Designing a nanobody against an anaerobic benzoate catabolism transcriptional regulator

The surface this nanobody covers is the end of a helix and the loop that follows it, with a tyrosine at its center. It belongs to an anaerobic benzoate catabolism transcriptional regulator from Bacillota. Every structure and effect described here is computed, and none is measured.

Target, possibly one domain of the protein: MENNLDNSMILTLFGEQVKNFRTKQYLTQAELAEKSHLHRNSIVLIENGKQNPTLTLMYKLSFALNVKMKDLVDDL

Starting nanobody: QVQLQESGGGLVQAGDSLRLSCTTSGSISRISVTGWFRQAPGEEREFGASIDRDGSTLYADSVKGRFTISRDNAKNTVYLQMNSLKAEDTAVYYCAALLLLDPSGGSFDKYWGQGTQVTVSS

Here is the predicted structure of the unmutated complex.
Amino acid sequence: MENNLDNSMILTLFGEQVKNFRTKQYLTQAELAEKSHLHRNSIVLIENGKQNPTLTLMYKLSFALNVKMKDLVDDL
Amino acid sequence: QVQLQESGGGLVQAGDSLRLSCTTSGSISRISVTGWFRQAPGEEREFGASIDRDGSTLYADSVKGRFTISRDNAKNTVYLQMNSLKAEDTAVYYCAALLLLDPSGGSFDKYWGQGTQVTVSS
Repeated sequence: MENNLDNSMILTLFGEQVKNFRTKQYLTQAELAEKSHLHRNSIVLIENGKQNPTLTLMYKLSFALNVKMKDLVDDL
Repeated sequence: QVQLQESGGGLVQAGDSLRLSCTTSGSISRISVTGWFRQAPGEEREFGASIDRDGSTLYADSVKGRFTISRDNAKNTVYLQMNSLKAEDTAVYYCAALLLLDPSGGSFDKYWGQGTQVTVSS
């Protein structure tokens, strides 16, 4: 099946999903960073689509957000 | 400024249902997320459920499948339908609204209601 998304669009959509789950739980970016054991700047970059997350980083985010990894990519 | 008023709490038996309401007023057009938290005696306030402007919902694992959040925009009211209630659901339930200060979502204000007591007896 052909994929019409480029890399920048993929990162933007992923970052928006992270932001949506974070804000739906009333978490600041600093609080998510603490829960996920990441730097706050990494959260900012990921949410803005400026950093390509590794698989293990995606897992840390899903655990911190109390969602499944599939939920972070559901809109892709 | 946003004001929130909860209603619908009370004493019920295990297995019963209860519907909470949260009516919002003030700068309601700026609300990005409305939801419910709960606080059992001696515990920290915990996330329960939320609904965003697009109608997308999120539930804590402890309430998934039993609680349903919904919204009536005409009444500026968010509901929490609580089914199959258990003793461990006993808590003060707080309605909360989140207003983004930054379109990117980097900062926001939280507004809380006064809380409504839900007590589930076995």

Numbering is sequential along each chain, not an antibody scheme. At the start, the target's Tyr26 lies among the binder's Val33, Phe37, Ala96, Leu98, Phe108 and Lys110, while the binder's CDR2 loop makes polar contacts with target Lys24. Each variant is built on the current lead, initially the starting nanobody. Changed residues always belong to the binder, and the residues they touch to the target.

The first variant has isoleucine in place of Val33 in CDR1 and, in CDR3, threonine in place of Leu98, arginine in place of Gly105 and histidine in place of Lys110. The glycine backbone hydrogen-bonds to Arg22, and the other three rest against Tyr26. The calculation strongly disfavors this variant and finds no reliable pose, perhaps because the tyrosine's surroundings are disturbed on several sides.

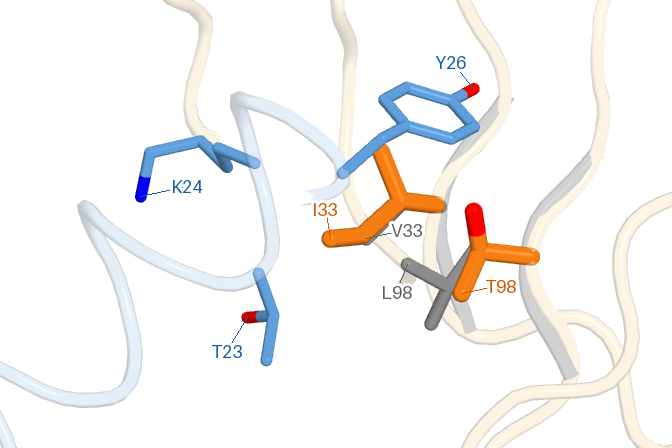
Isoleucine at 33 and threonine at 98, laid onto the lead's pose, with old side chains gray, new ones orange, and target Thr23, Lys24 and Tyr26 blue. In every panel, a dashed line is a polar contact in that particular model; the text goes by what most predictions agree on, which may be fewer bonds.

Next, CDR3 receives aspartate in place of Ser104, which grazes Lys19, and histidine in place of Gly105, the partner of Arg22. The pair is predicted to impair binding. The nanobody's placement is uncertain, so contacts cannot explain why.

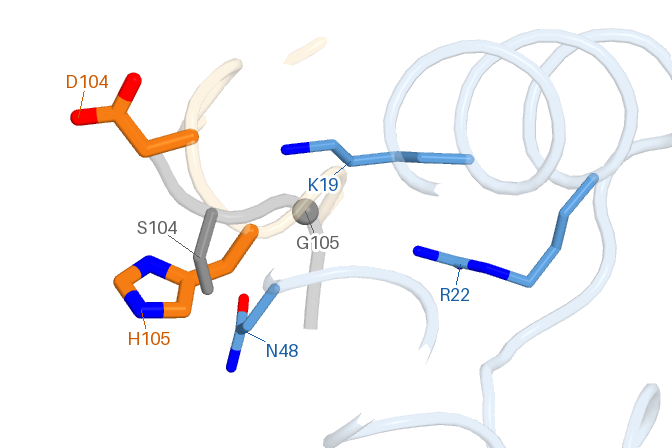
Aspartate at 104 and histidine at 105, with target Lys19, Arg22 and Asn48.

Aspartate in place of Ser104 is then paired with isoleucine in place of Val33, which lies against Lys24 and Tyr26. This variant is disfavored by the calculation. Isoleucine additionally reaches Thr23, and aspartate brushes Lys19, Arg22, Glu47 and Asn48. The added contacts offer no clear reason for the loss.

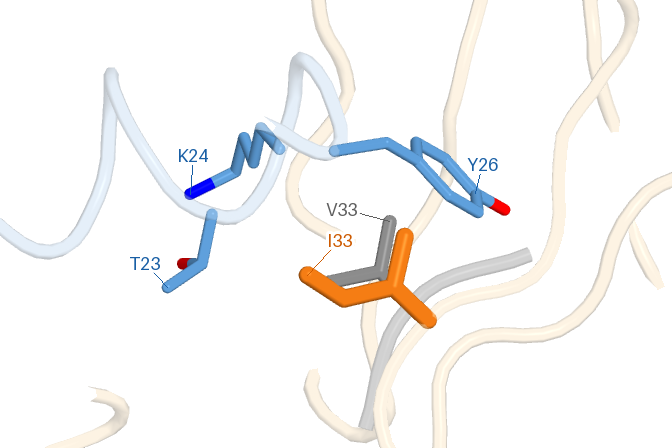
Isoleucine at 33, with target Thr23, Lys24 and Tyr26.

Another variant carries valine in place of Gly35 in CDR1, with valine in place of Ala97, arginine in place of Pro103 and serine in place of Phe108 in CDR3. The glycine backbone bonds to Tyr26, the phenylalanine covers Tyr26, Leu27 and Thr28, and the others make slight contact. Predicted binding is greatly impaired, and no dependable pose emerges. Crowding at 35 and lost nonpolar surface at 108 are both plausible causes.

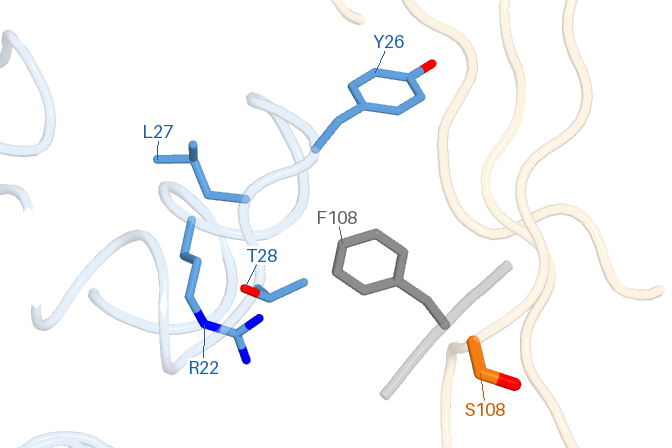
Serine at 108, laid onto the lead's pose, with target Arg22, Tyr26, Leu27 and Thr28.

Now consider aspartate in place of Thr34, a CDR1 residue at the fringe of Tyr26, with methionine in place of Phe108, which covers the target loop. This is predicted to improve binding and becomes the current lead. Both new residues keep the old contacts, while binder Lys110 gains a hydrogen bond to the Tyr26 backbone and a salt bridge with target Glu31. Flexible, nonpolar methionine may let the lysine settle closer, though either change could be responsible.

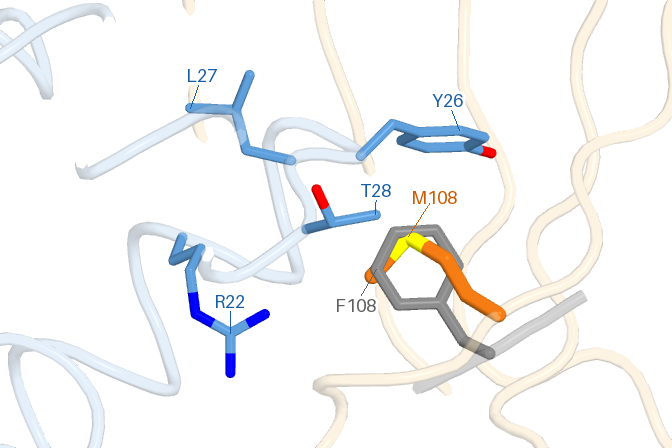
Methionine at 108, with target Arg22, Tyr26, Leu27 and Thr28.

On this background, isoleucine in place of Val33, beside Tyr26, returns with aspartate in place of Ser104, which skims Lys19, Arg22 and Glu47. Predicted binding is essentially unchanged, and the lead stands. Isoleucine adds packing against Thr23 and Lys24, but binder Leu98 loses Thr23, so the effects may cancel.

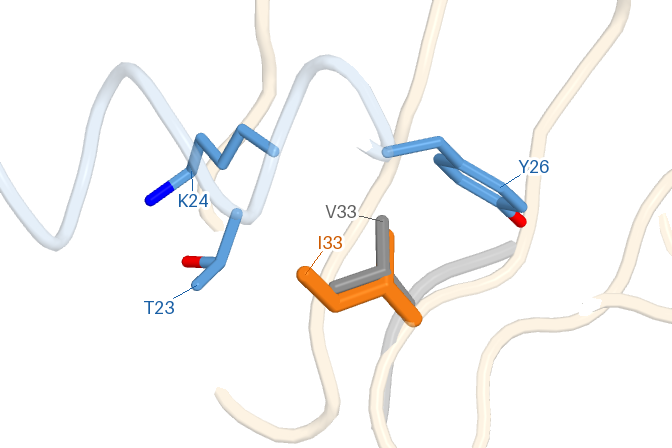
Isoleucine at 33, with target Thr23, Lys24 and Tyr26.

The next variant puts alanine in place of Ser56 and proline in place of Thr57 in CDR2, plus phenylalanine in place of Leu98 and valine in place of Pro103. Ser56 hydrogen-bonds to Lys24, Leu98 meets Thr23 and Tyr26, and the others are peripheral. The calculation heavily disfavors the set and leaves its pose unresolved. The missing hydroxyl, a constrained backbone or extra bulk near Tyr26 could each contribute.

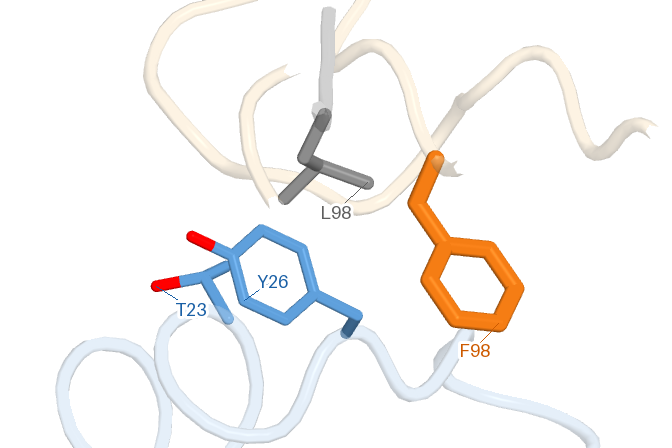
Phenylalanine at 98, with target Thr23 and Tyr26.

Take serine in place of Gly35, histidine in place of Ser56, leucine in place of Pro103 and lysine in place of Gly106. The first two positions bond to Tyr26 and Lys24 respectively, while the CDR3 pair touch the target only lightly. These changes are predicted to impair binding severely. No trustworthy complex results, possibly because larger side chains do not fit where small ones sat.

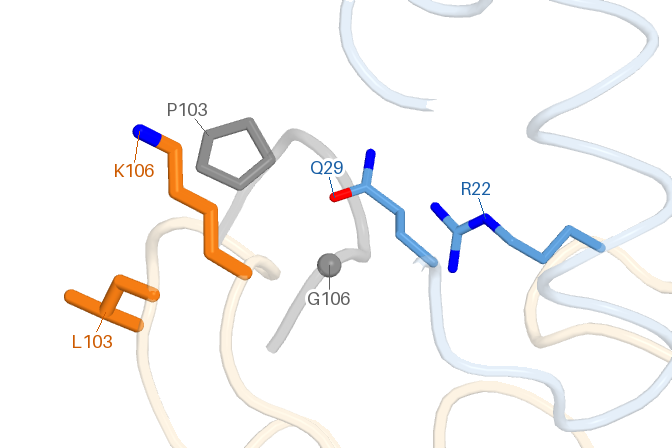
Lysine at 106 and leucine at 103, with target Arg22 and Gln29.

Isoleucine in place of Val33 and aspartate in place of Ser104 now join phenylalanine in place of Leu100, a CDR3 contact for Thr23, and histidine in place of Gly105, which bonds to Arg22. The calculation favors this combination, making it the current lead. Ile33 and Phe100 both meet Thr23, which Leu98 releases. His105 keeps the backbone bond, and binder Gly106 gains one with the backbone of target Gln29. Since the changes at 33 and 104 were neutral as a pair, the gain probably needs Phe100, His105 or both. His105 with Asp104 was disfavored earlier, so context seems to matter.

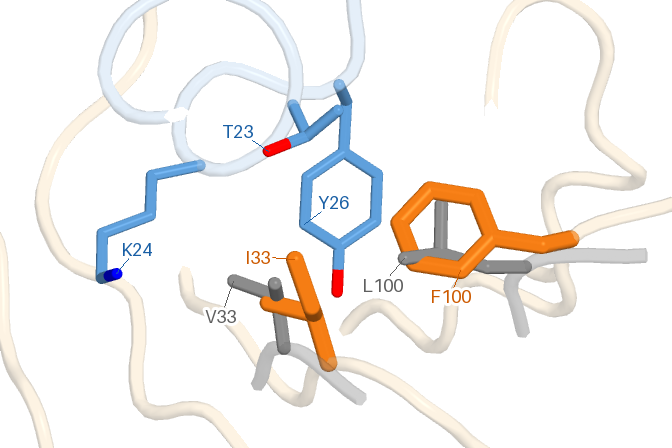
Isoleucine at 33 and phenylalanine at 100, with target Thr23, Lys24 and Tyr26.

The same positions, whose contacts include Arg22, Thr23 and Tyr26, then receive valine in place of Ile33, proline in place of Phe100, serine in place of Asp104 and glycine in place of His105. Binding is predicted to be greatly impaired, with no settled pose. Only Pro100 distinguishes this sequence from the previous lead, which suggests that proline distorts CDR3.

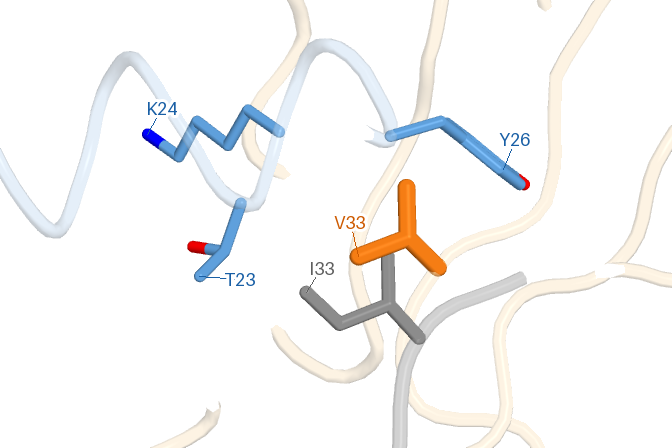
Valine at 33, with target Thr23, Lys24 and Tyr26.

In CDR2, a variant has phenylalanine in place of Asp52, which forms a salt bridge with Lys24, and proline in place of Leu58, which lies across Phe21, Lys24 and Gln25. It is strongly disfavored by the calculation and cannot be placed reliably. Phenylalanine cannot pair with the lysine's charge, and proline may disrupt the strand.

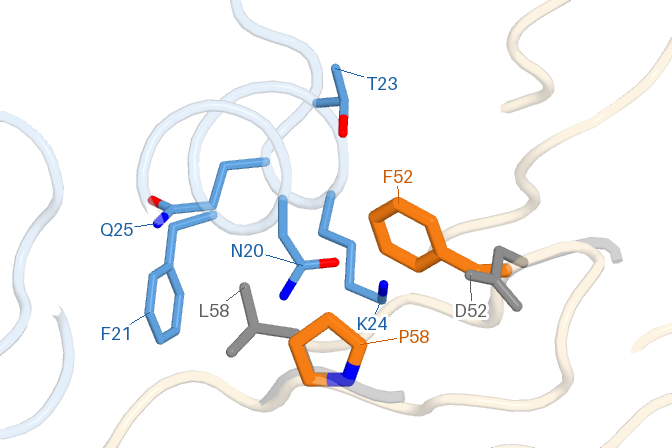
Proline at 58 and phenylalanine at 52, laid onto the lead's pose, with target Phe21, Lys24 and Gln25.

Next come tyrosine in place of Ile33 and isoleucine in place of Lys110. Both old residues flank Tyr26, and the lysine also pairs with Glu31. The prediction is a large impairment of binding, with an uncertain pose. Isoleucine cannot make the lysine's polar contacts, and tyrosine may be too bulky at 33.

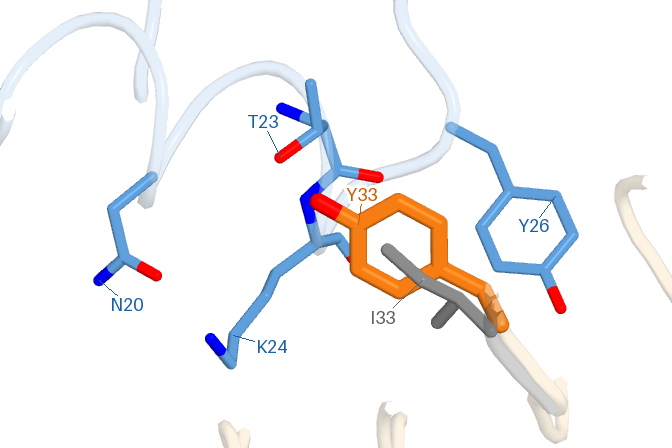
Tyrosine at 33, laid onto the lead's pose, with target Asn20, Thr23, Lys24 and Tyr26.

Another set puts tyrosine in place of Ser50, glutamate in place of Ser56, tryptophan in place of Ser107 and lysine in place of Met108. The two CDR2 serines hydrogen-bond to Lys24, Ser107 grazes Thr28 and Arg40, and Met108 covers the target loop. The calculation sharply disfavors it and yields no convincing arrangement. Crowding around Lys24, or a charge against nonpolar Leu27, might be responsible.

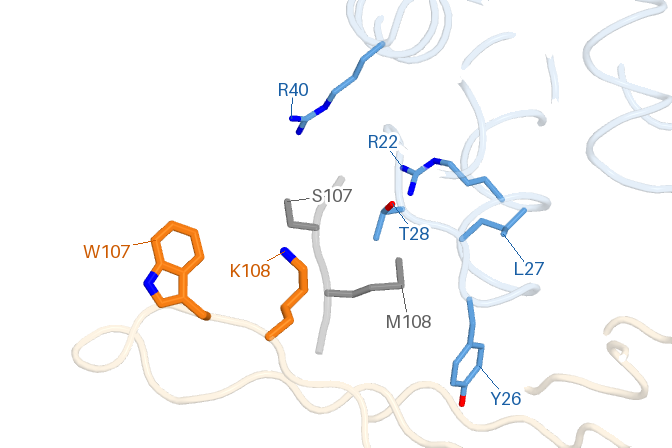
Lysine at 108 and tryptophan at 107, laid onto the lead's pose, with target Tyr26, Leu27, Thr28 and Arg40.

Consider serine in place of Arg30 in CDR1 and arginine in place of Leu99 in CDR3, where neither old residue has lasting target contact. The pair is predicted to improve binding and is carried into the current lead. Neither new residue holds a contact either, but the backbone of binder Ala97 gains a hydrogen bond to Tyr26. An indirect effect on loop shape is plausible.

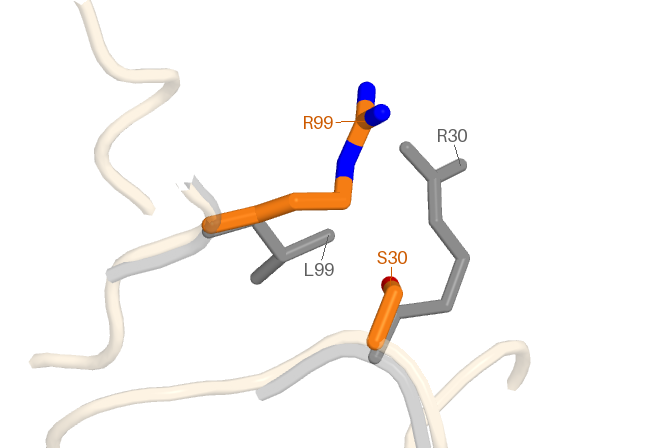
Serine at 30 and arginine at 99, with no target residue near enough to draw.

The following variant has arginine in place of Gly35, alanine in place of Ser50, glutamate in place of Asp52 and isoleucine in place of Leu58. The glycine bonds to Tyr26, and the rest engage Lys24. It is heavily disfavored by the calculation, which finds no secure pose. Arginine probably lacks room, and alanine cannot supply the serine's hydrogen bond.

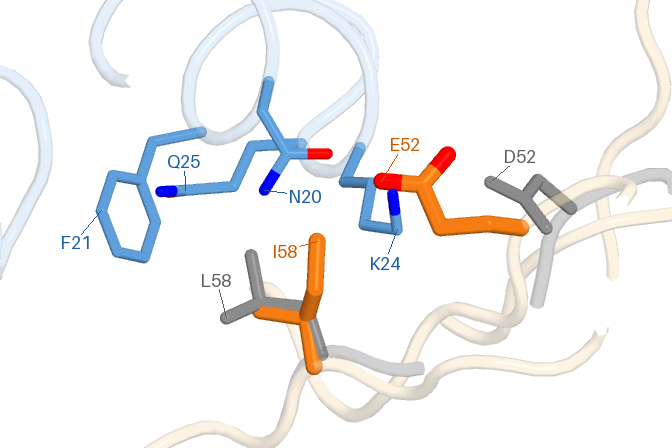
Isoleucine at 58 and glutamate at 52, laid onto the lead's pose, with target Phe21, Lys24 and Gln25.

Glutamine in place of Asp34, at the edge of Tyr26, is combined with alanine in place of Ser56, a hydrogen-bond partner of Lys24. Together they are predicted to impair binding greatly. Gln34 remains peripheral and binder Asp52 now also presses against Lys24, but the hydrogen bonds from positions 56 and 97 vanish. Their loss is a likely cause, although the two changes cannot be separated.

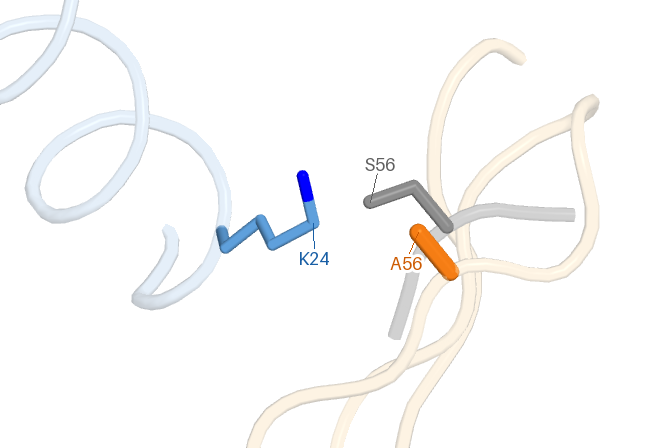
Alanine at 56, with target Lys24.

CDR3 then takes arginine in place of Leu98, which rests on Tyr26, and threonine in place of Gly106, whose backbone bonds to Gln29. The calculation strongly disfavors the pair. Both contacts survive, arginine adds a bond to the Thr23 backbone and threonine leans on Gln29, yet binder Ala97 loses its bond to Tyr26. The new contacts may come at the cost of loop geometry.

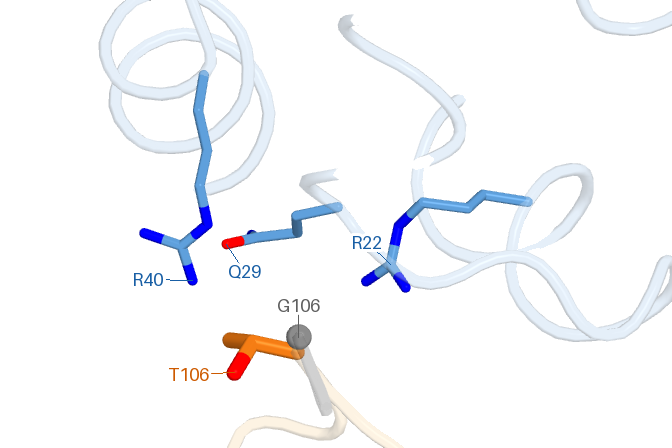
Threonine at 106, with target Arg22, Gln29 and Arg40.

A further variant has isoleucine in place of Gly35, bonded to Tyr26, and leucine in place of Phe100, which contacts Thr23. Predicted binding is severely impaired, and the pose is indeterminate. Earlier leads tolerate leucine at 100, so bulk at 35 is the likelier cause.

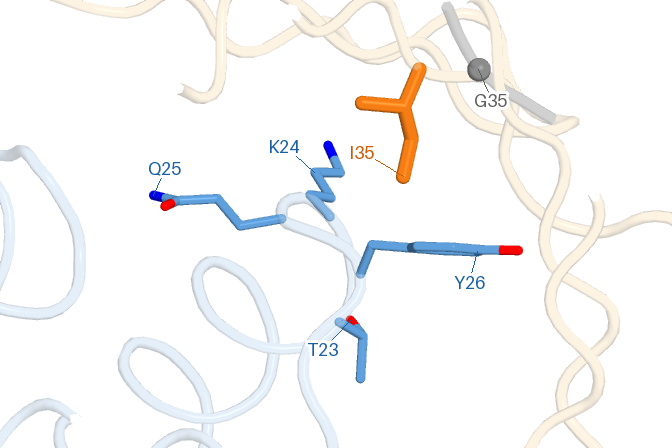
Isoleucine at 35, with target Thr23, Lys24, Gln25 and Tyr26.

The best design overall carries Ser30, Ile33, Asp34, Arg99, Phe100, Asp104, His105 and Met108. The calculation strongly favors it over the start and models its interface with confidence.

Final nanobody: QVQLQESGGGLVQAGDSLRLSCTTSGSISSISIDGWFRQAPGEEREFGASIDRDGSTLYADSVKGRFTISRDNAKNTVYLQMNSLKAEDTAVYYCAALRFLDPDHGSMDKYWGQGTQVTVSS

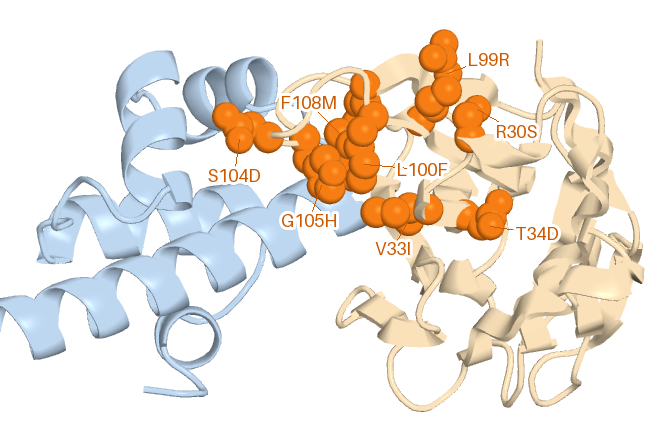
The final complex, with the target pale blue, the binder pale orange and side chains that differ from the start as orange spheres.

The predictions favor a binder that encloses the target's Tyr26. Binder Ile33, Phe37, Leu98 and Met108 supply nonpolar walls, and the backbones of Gly35, Ala96 and Ala97 supply hydrogen bonds. Target Lys24 is suited by short polar partners, namely binder Ser50, Asp52 and Ser56, with nonpolar Phe47 and Leu58 alongside. A long, positive side chain at binder position 110 reaches both the Tyr26 backbone and target Glu31. Binder Phe100 covers target Thr23, while the backbone at 104 to 106 bonds to target Lys19, Arg22 and Gln29.

The predictions argue against any side chain at binder position 35, replacing the partners of Lys24, proline at 100, polar residues at 98 or 108, and giving up Lys110. These warnings are inferred mostly from changes made in groups. Extra contacts alone do not ensure better predicted binding: each favored variant preserves the contacts around Tyr26 and Lys24 and gains a hydrogen bond at a binder residue that is itself unchanged.